Mutations in a minibinder against an AB hydrolase-1 domain-containing protein

A surface of helices and loops rich in aromatic and aliphatic side chains poses a problem of fit: a binder must cover an uneven, oily patch while accommodating the polar groups scattered through it. The site considered here belongs to an AB hydrolase-1 domain-containing protein from unclassified Elusimicrobiota. All structures and effects on binding were computed, and are plausible estimates rather than measurements.

Target sequence: MKFVFLPGMDGTGMLFEPLTRIWPKKEPPPVVISYPSDRFLNYDELDRYVRPKLPTDEPYVLVAESFGGPLAMRIAADKPPRLRGLVLSATFVRNPKGWIGTLGDFIVGPYLFRQPYFNIVGRWVMQAQGLPGWQIDFLLQAMGHDRPEILAARLKEALEVDALADLKNCPVPVLCLYAERDLLVSKRCRELIGEATPNVRLVGFDTPHFLLQAKPAEALHEIQAFTQALGK

Starting binder sequence: KIIHNPREFRFYLQMGFAMQKNFKGLSAEEFERLFNKLIEHPDPREAVFKYKDEFNITEEQLRGFLEDLREADRRIAEDDDD

Computed backbone of the complex, before any changes:
Amino acid sequence: MKFVFLPGMDGTGMLFEPLTRIWPKKEPPPVVISYPSDRFLNYDELDRYVRPKLPTDEPYVLVAESFGGPLAMRIAADKPPRLRGLVLSATFVRNPKGWIGTLGDFIVGPYLFRQPYFNIVGRWVMQAQGLPGWQIDFLLQAMGHDRPEILAARLKEALEVDALADLKNCPVPVLCLYAERDLLVSKRCRELIGEATPNVRLVGFDTPHFLLQAKPAEALHEIQAFTQALGK
Amino acid sequence: KIIHNPREFRFYLQMGFAMQKNFKGLSAEEFERLFNKLIEHPDPREAVFKYKDEFNITEEQLRGFLEDLREADRRIAEDDDD
Repeated sequence: MKFVFLPGMDGTGMLFEPLTRIWPKKEPPPVVISYPSDRFLNYDELDRYVRPKLPTDEPYVLVAESFGGPLAMRIAADKPPRLRGLVLSATFVRNPKGWIGTLGDFIVGPYLFRQPYFNIVGRWVMQAQGLPGWQIDFLLQAMGHDRPEILAARLKEALEVDALADLKNCPVPVLCLYAERDLLVSKRCRELIGEATPNVRLVGFDTPHFLLQAKPAEALHEIQAFTQALGK
Repeated sequence: KIIHNPREFRFYLQMGFAMQKNFKGLSAEEFERLFNKLIEHPDPREAVFKYKDEFNITEEQLRGFLEDLREADRRIAEDDDD
């Protein structure tokens, strides 16, 4: 089975490396798509950007993390002919009103993503979740590939999105991997995913937000089990 | 310090934004020092009065900061995602 990976807010795909490093050598190599680092694309534009990169002559599964979830839902809603499954990791169909209300007018300030504030508050955000220093450094390196304005626009896009209709129109089985200690994506977000489609399996991980980096072997096991079920 | 309470996490995140918005005269080093002092104190609203003279925070900047924190508390209290 071919797997296509859609990154989170960093847009680089490098955060999938802990998972792709352990990918079975007998399987087709995963395709990791990156988003442009020099301009902002909203979800509709990302949908058009990603489509030419999708397999056309073989079956595949989309794997999306966080920011990438609504994009994958948008792609699936258009019913691409070779898509066989959707894996959603630490993601949302929409952000709850409370999260948007909490951030309010602060949501789009590029200053949080600009140095030196990104190293101060951004590092604290990751430390507060209990991430080890190597993972924090890895995340900050990935986010550093993007201009602060692009990161701010991606955050705004993610907090304003409503992909519920797209997920309801998803024609394939869904595996939802969620982080039980997630401070960024609330429990309500995974509940909405579970409510949107009857063809969903939810699997909880005892991790902070970045479950694919924290427990890559366990995530691979669940993805493999999901893929085997697709063949039945 | 690991934070387990989503409301506490959201409050400190909002405090960082409020500092950035209202305390524009701070150097990066001063911002980091004040941020760390405020997150370590049981009540950042009391702590900021303790440090305002050290960081040359004007009464107007302080008023703006405290208003932003009051608004953050109000919005977090209306949040039904707990």

The binder had 82 residues, so all higher residue numbers below belong to the target. Each variant was made from and compared with the reference, the best design up to that point, initially the starting binder.

Introducing K to F at position 1 and R to Y at position 10 gave looser predicted binding. Binder F1 settled against target W124 and A128, while Y10 kept W99 and exchanged T102 for L103. However, binder F9 lost W124 and R75 lost its hydrogen bond to the G101 backbone, which may have outweighed the gains.

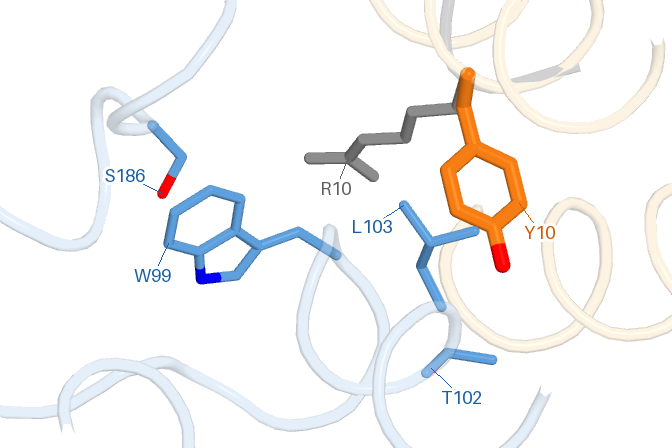
R to Y at position 10 near target W99, T102 and L103, with the old side chain gray, the new one orange and target residues blue. The close-ups each come from a single predicted structure, whose polar contacts are dashed; the discussion ignores those that don't recur across predictions.

The pair A to F at position 18 and L to A at position 26 roughly matched the reference in predicted binding and was not retained. The original residues only grazed target F106 and Y117, respectively, and neither replacement made a lasting contact, suggesting that these side chains contributed little.

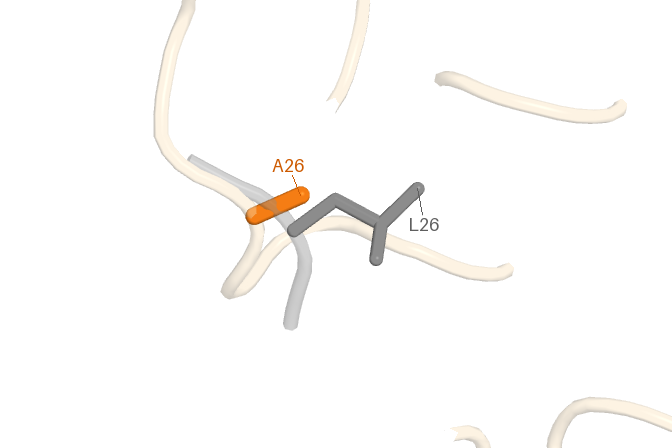
L to A at position 26, with no target residue close enough to draw.

The variant with H to R at position 4 and L to K at position 13 was predicted to be a far weaker binder. R4 found no stable partner. L13 had lightly touched a nonpolar cluster including target W99, L103 and V125; K13 lay against V125, where stripping water from its charge was probably costly.

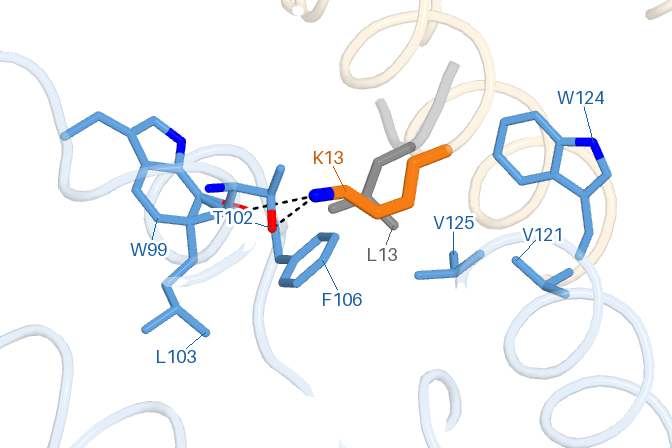
L to K at position 13 among target W99, L103, V121, W124 and V125.

With F to E at position 9 and E to D at position 32 in place, the binder was predicted to fall far below the reference. F9 had nestled among target W99, W124, V125, A128, L183 and L184, and E32 against I120. The variant could not be placed reliably, plausibly because a carboxylate suited the oily F9 pocket poorly.

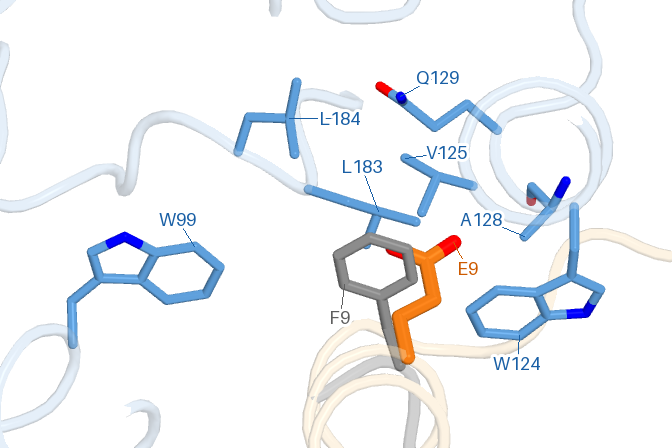
F to E at position 9, laid onto the earlier pose, near target W99, W124, V125 and L183.

Introducing F to L at position 31 and E to H at position 32 left predicted binding steady and the reference unchanged. F31 had rested on target Y117, I120 and V121, whereas L31 only brushed Y117; H32 preserved the I120 contact. New contacts from binder L13 to W124 and A28 to Y117 may have compensated.

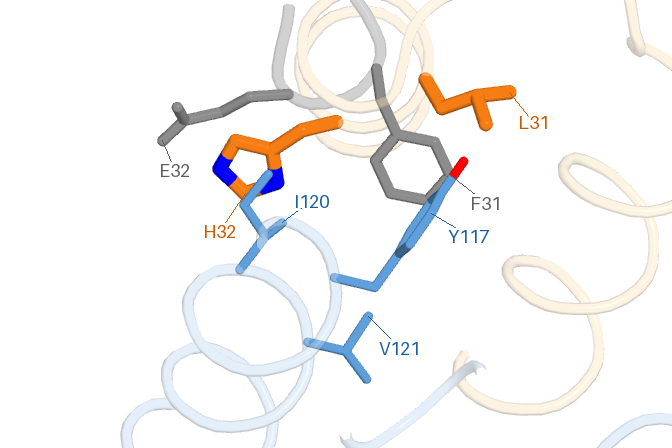
F to L at position 31 and E to H at position 32 beside target Y117, I120 and V121.

The combination of F to Y at position 9 and Q to F at position 20 was predicted to underperform the reference. Y9 gained a hydrogen bond to the target V125 backbone but lost W99. F20 lay against Y111 and Y117, but its ring could not reproduce the glutamine's hydrogen bond to the Y111 backbone. Either mutation could have been responsible.

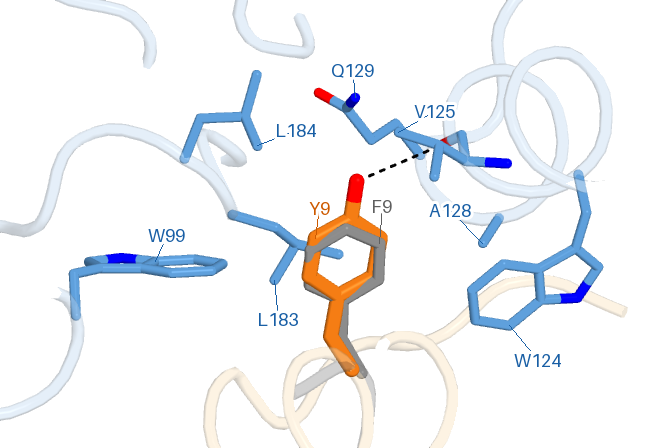
F to Y at position 9 among target W99, V125, A128 and L183.

The variant with L to N at position 26 and D to N at position 68 was about equal to the reference in predicted binding and was set aside. N26 gave up a faint contact with target Y117, and N68 acquired one with G101. Both positions appeared peripheral.

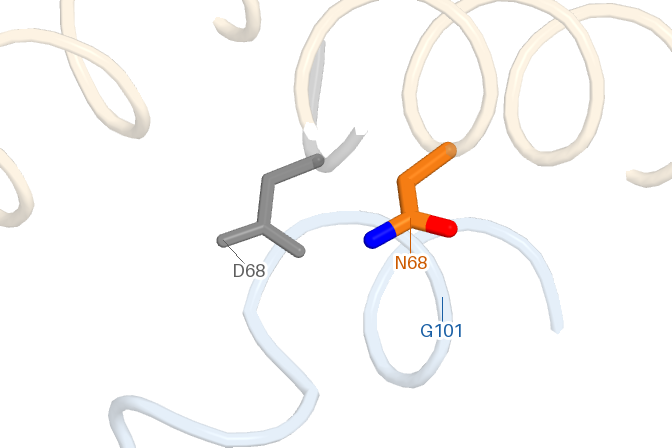
D to N at position 68 near target G101, with the old binder laid onto the new pose.

With F to R at position 31 and E to Y at position 32, the binder was predicted to underperform the reference. Y32 kept target I120 and reached W124, but R31 held none of the phenylalanine's contacts. Since leucine had been tolerated at position 31, this patch probably preferred a nonpolar partner without requiring a ring.

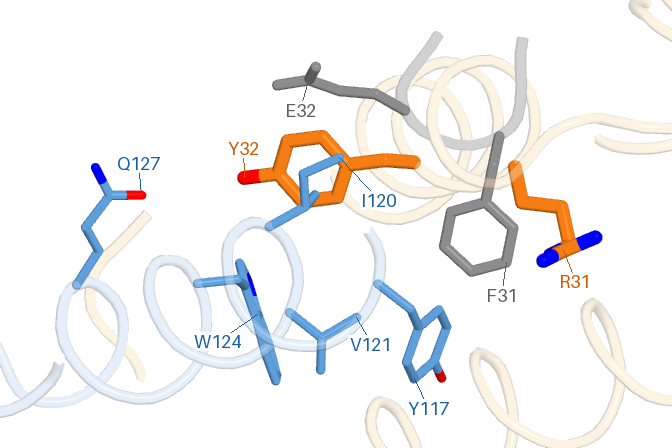
F to R at position 31 and E to Y at position 32 near target Y117, I120, V121 and W124.

Introducing L to F at position 13, A to L at position 18 and K to R at position 21 left modelled binding about the same. F13 engaged target W99 and L112, and L18 engaged F106, but R21 drew back from F106 and binder R75 lost G101. Gains and losses seemingly cancelled, and the reference stood.

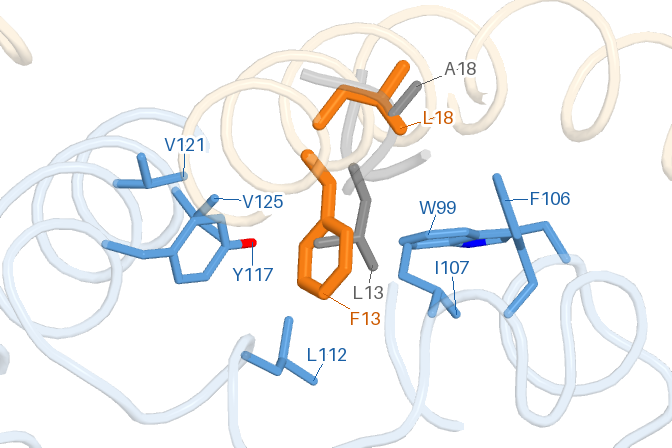
L to F at position 13 and A to L at position 18 near target W99, F106 and L112.

The set F to M at position 9, A to K at position 18 and F to K at position 35 fell far short of the reference in predicted binding. M9 stayed in the pocket but lost target W124 and A128, and K18 made no persistent contact. K35 lay against I120 and W124, replacing an aromatic partner of W124 with a charged one. Removing either ring could have been costly.

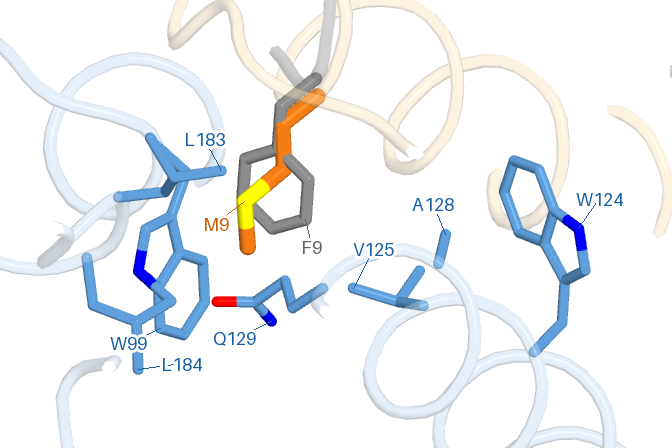
F to M at position 9 among target W99, W124, V125, A128 and L184.

The variant with F to D at position 9, E to D at position 32 and D to L at position 68 was predicted to bind far more weakly. No trustworthy arrangement of the complex emerged, so its contacts were unknown. As with glutamate, an acid in the F9 pocket was a likely cause, although both variants also shared D32.

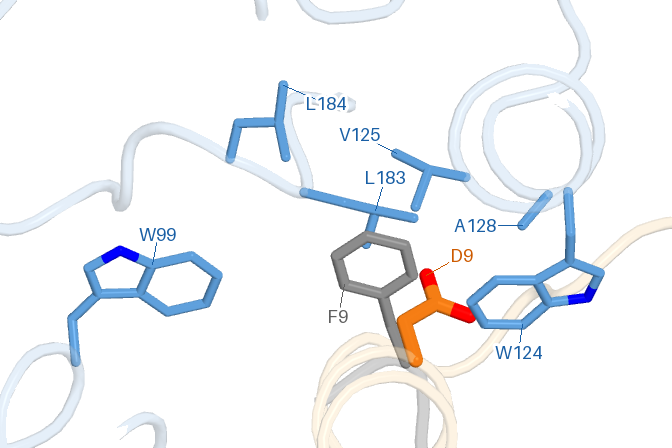
F to D at position 9, laid onto the earlier pose, near target W99, V125, L183 and L184.

With F to A at position 9, L to F at position 13 and A to S at position 18, the binder was predicted to underperform the reference by a wide margin. Neither A9 nor S18 held on to the target, and the binder shifted. F13 met target W99, V121 and V125, but apparently could not make up for the missing ring at position 9.

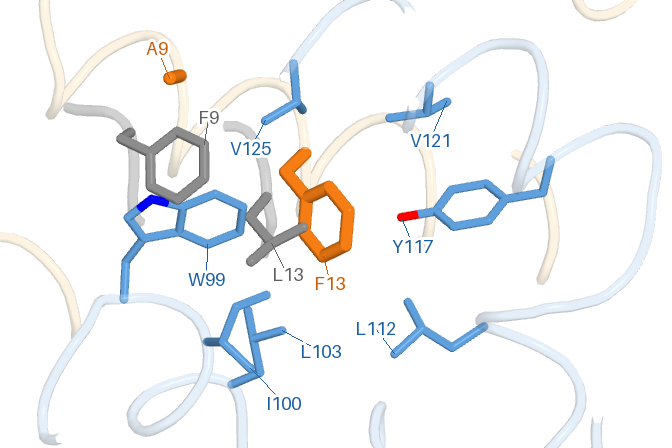
F to A at position 9 and L to F at position 13 near target W99, Y117, V121 and V125.

Introducing K to R at position 1 and I to L at position 39 gave tighter predicted binding, and this variant became the reference. R1 skimmed target Q127 and A128 just as lysine had. L39 rested against W124, which isoleucine had scarcely reached, so moving the side chain's branch point may have improved the fit, though it was not tested alone.

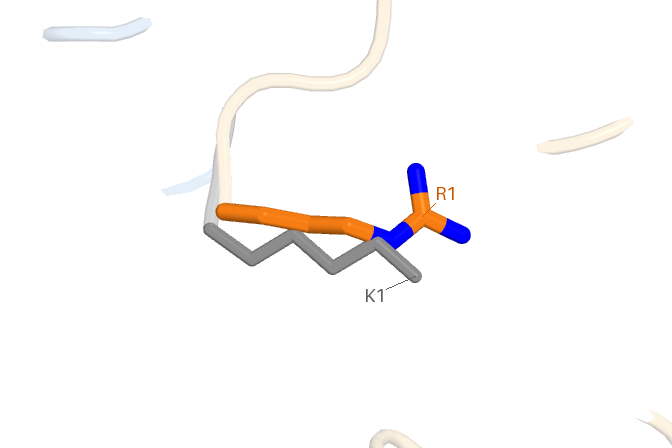
K to R at position 1, with no target residue near enough to show.

The pair L to M at position 13 and Q to F at position 14 was predicted to outperform the new reference and was carried forward. M13 kept target W99 and added V125, while F14 exchanged the glutamine's T102 contact for L103 and I107. Binder F17 moved from F106 to I107 and V121. A flexible thioether and an added ring plausibly covered this nonpolar surface more completely.

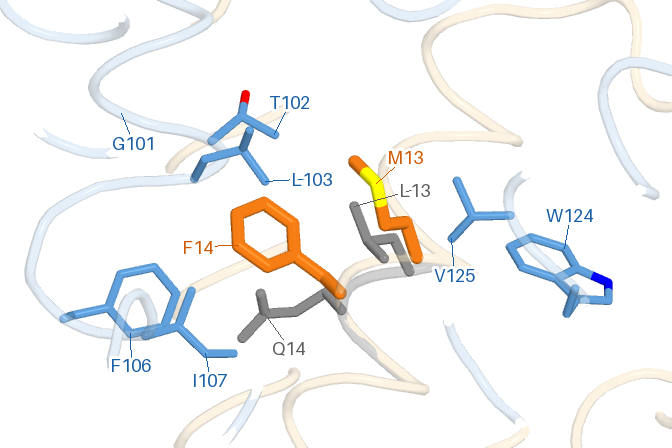
L to M at position 13 and Q to F at position 14 near target T102, L103, I107 and V125.

The variant with K to E at position 24, E to K at position 30 and A to I at position 72 was a stronger predicted binder and replaced the reference. The larger I72 leaned on target F106, which alanine had only grazed, and the binder G25 backbone gained a hydrogen bond to Y117. The charge reversals left their own contacts unchanged, so their contribution was unclear.

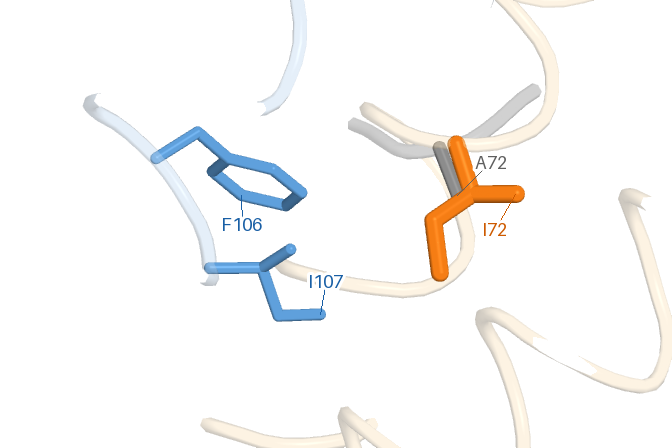
A to I at position 72 beside target F106 and I107.

With Q to L at position 20 and K to M at position 21, the binder was predicted to underperform the reference. Q20 had hydrogen-bonded to the backbones of target Y111 and L112. L20 kept much of the packing and bonded to R114 through its own backbone, but lacked the amide for the original bonds, a likely cost. M21 traded Y111 for I107, and binder G25 lost its bond to Y117.

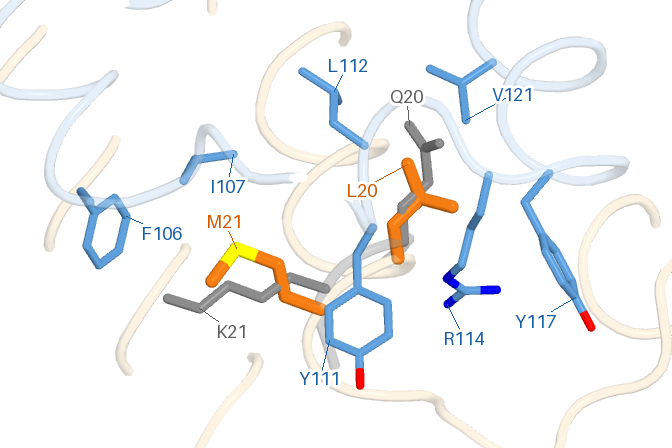
Q to L at position 20 and K to M at position 21 near target I107, Y111, L112, R114 and Y117.

Introducing F to Y at position 9 and F to L at position 17 gave much looser predicted binding. Y9 formed hydrogen bonds to target Q129 and the V125 backbone, but the smaller L17 kept only L112, losing I107 and V121. The new bonds may not have repaid the lost packing and the cost of burying a hydroxyl.

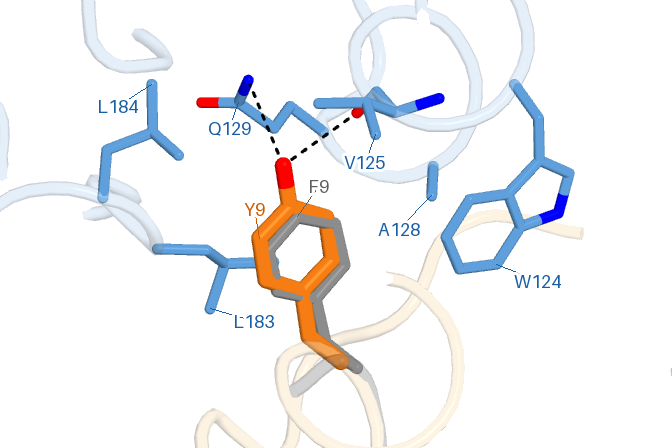
F to Y at position 9 among target W124, V125, Q129 and L183.

The best design overall carried R1, M13, F14, E24, K30, L39 and I72, and was predicted to bind far better than the starting binder.

Final binder sequence: RIIHNPREFRFYMFMGFAMQKNFEGLSAEKFERLFNKLLEHPDPREAVFKYKDEFNITEEQLRGFLEDLREIDRRIAEDDDD

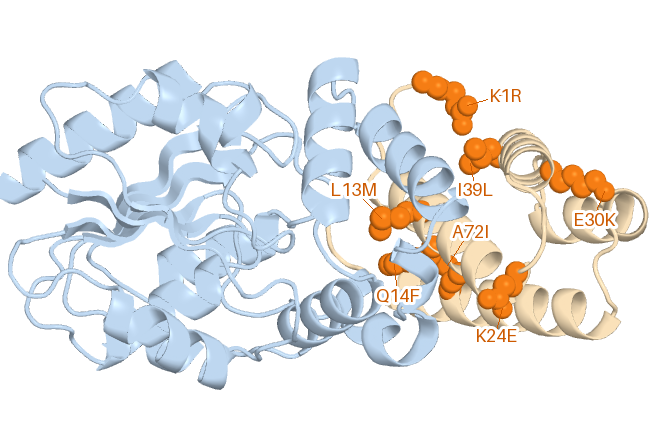
The final complex, with the target pale blue, the binder pale orange and side chains that differ from the start as orange spheres.

The predictions favored a largely nonpolar face on the binder's first helix: F9 against target V125, A128, L183 and L184, M13 and F14 around W99 and L103, and F17 against I107, L112 and V121. Alongside these, they favored glutamine at position 20, whose amide could bond to the target backbone. Binder F31, F35 and L39 extended the hydrophobic cover from target Y117 to W124, and I72 covered F106.

Because mutations came in groups, these individual preferences remained inferences. The predictions argued against charges at binder positions 9, 13, 31 and 35, a smaller side chain at 17, and nonpolar replacements for Q20. Most consistently, they favored keeping phenylalanine at position 9, since every variant that replaced it fared worse, even when it added hydrogen bonds.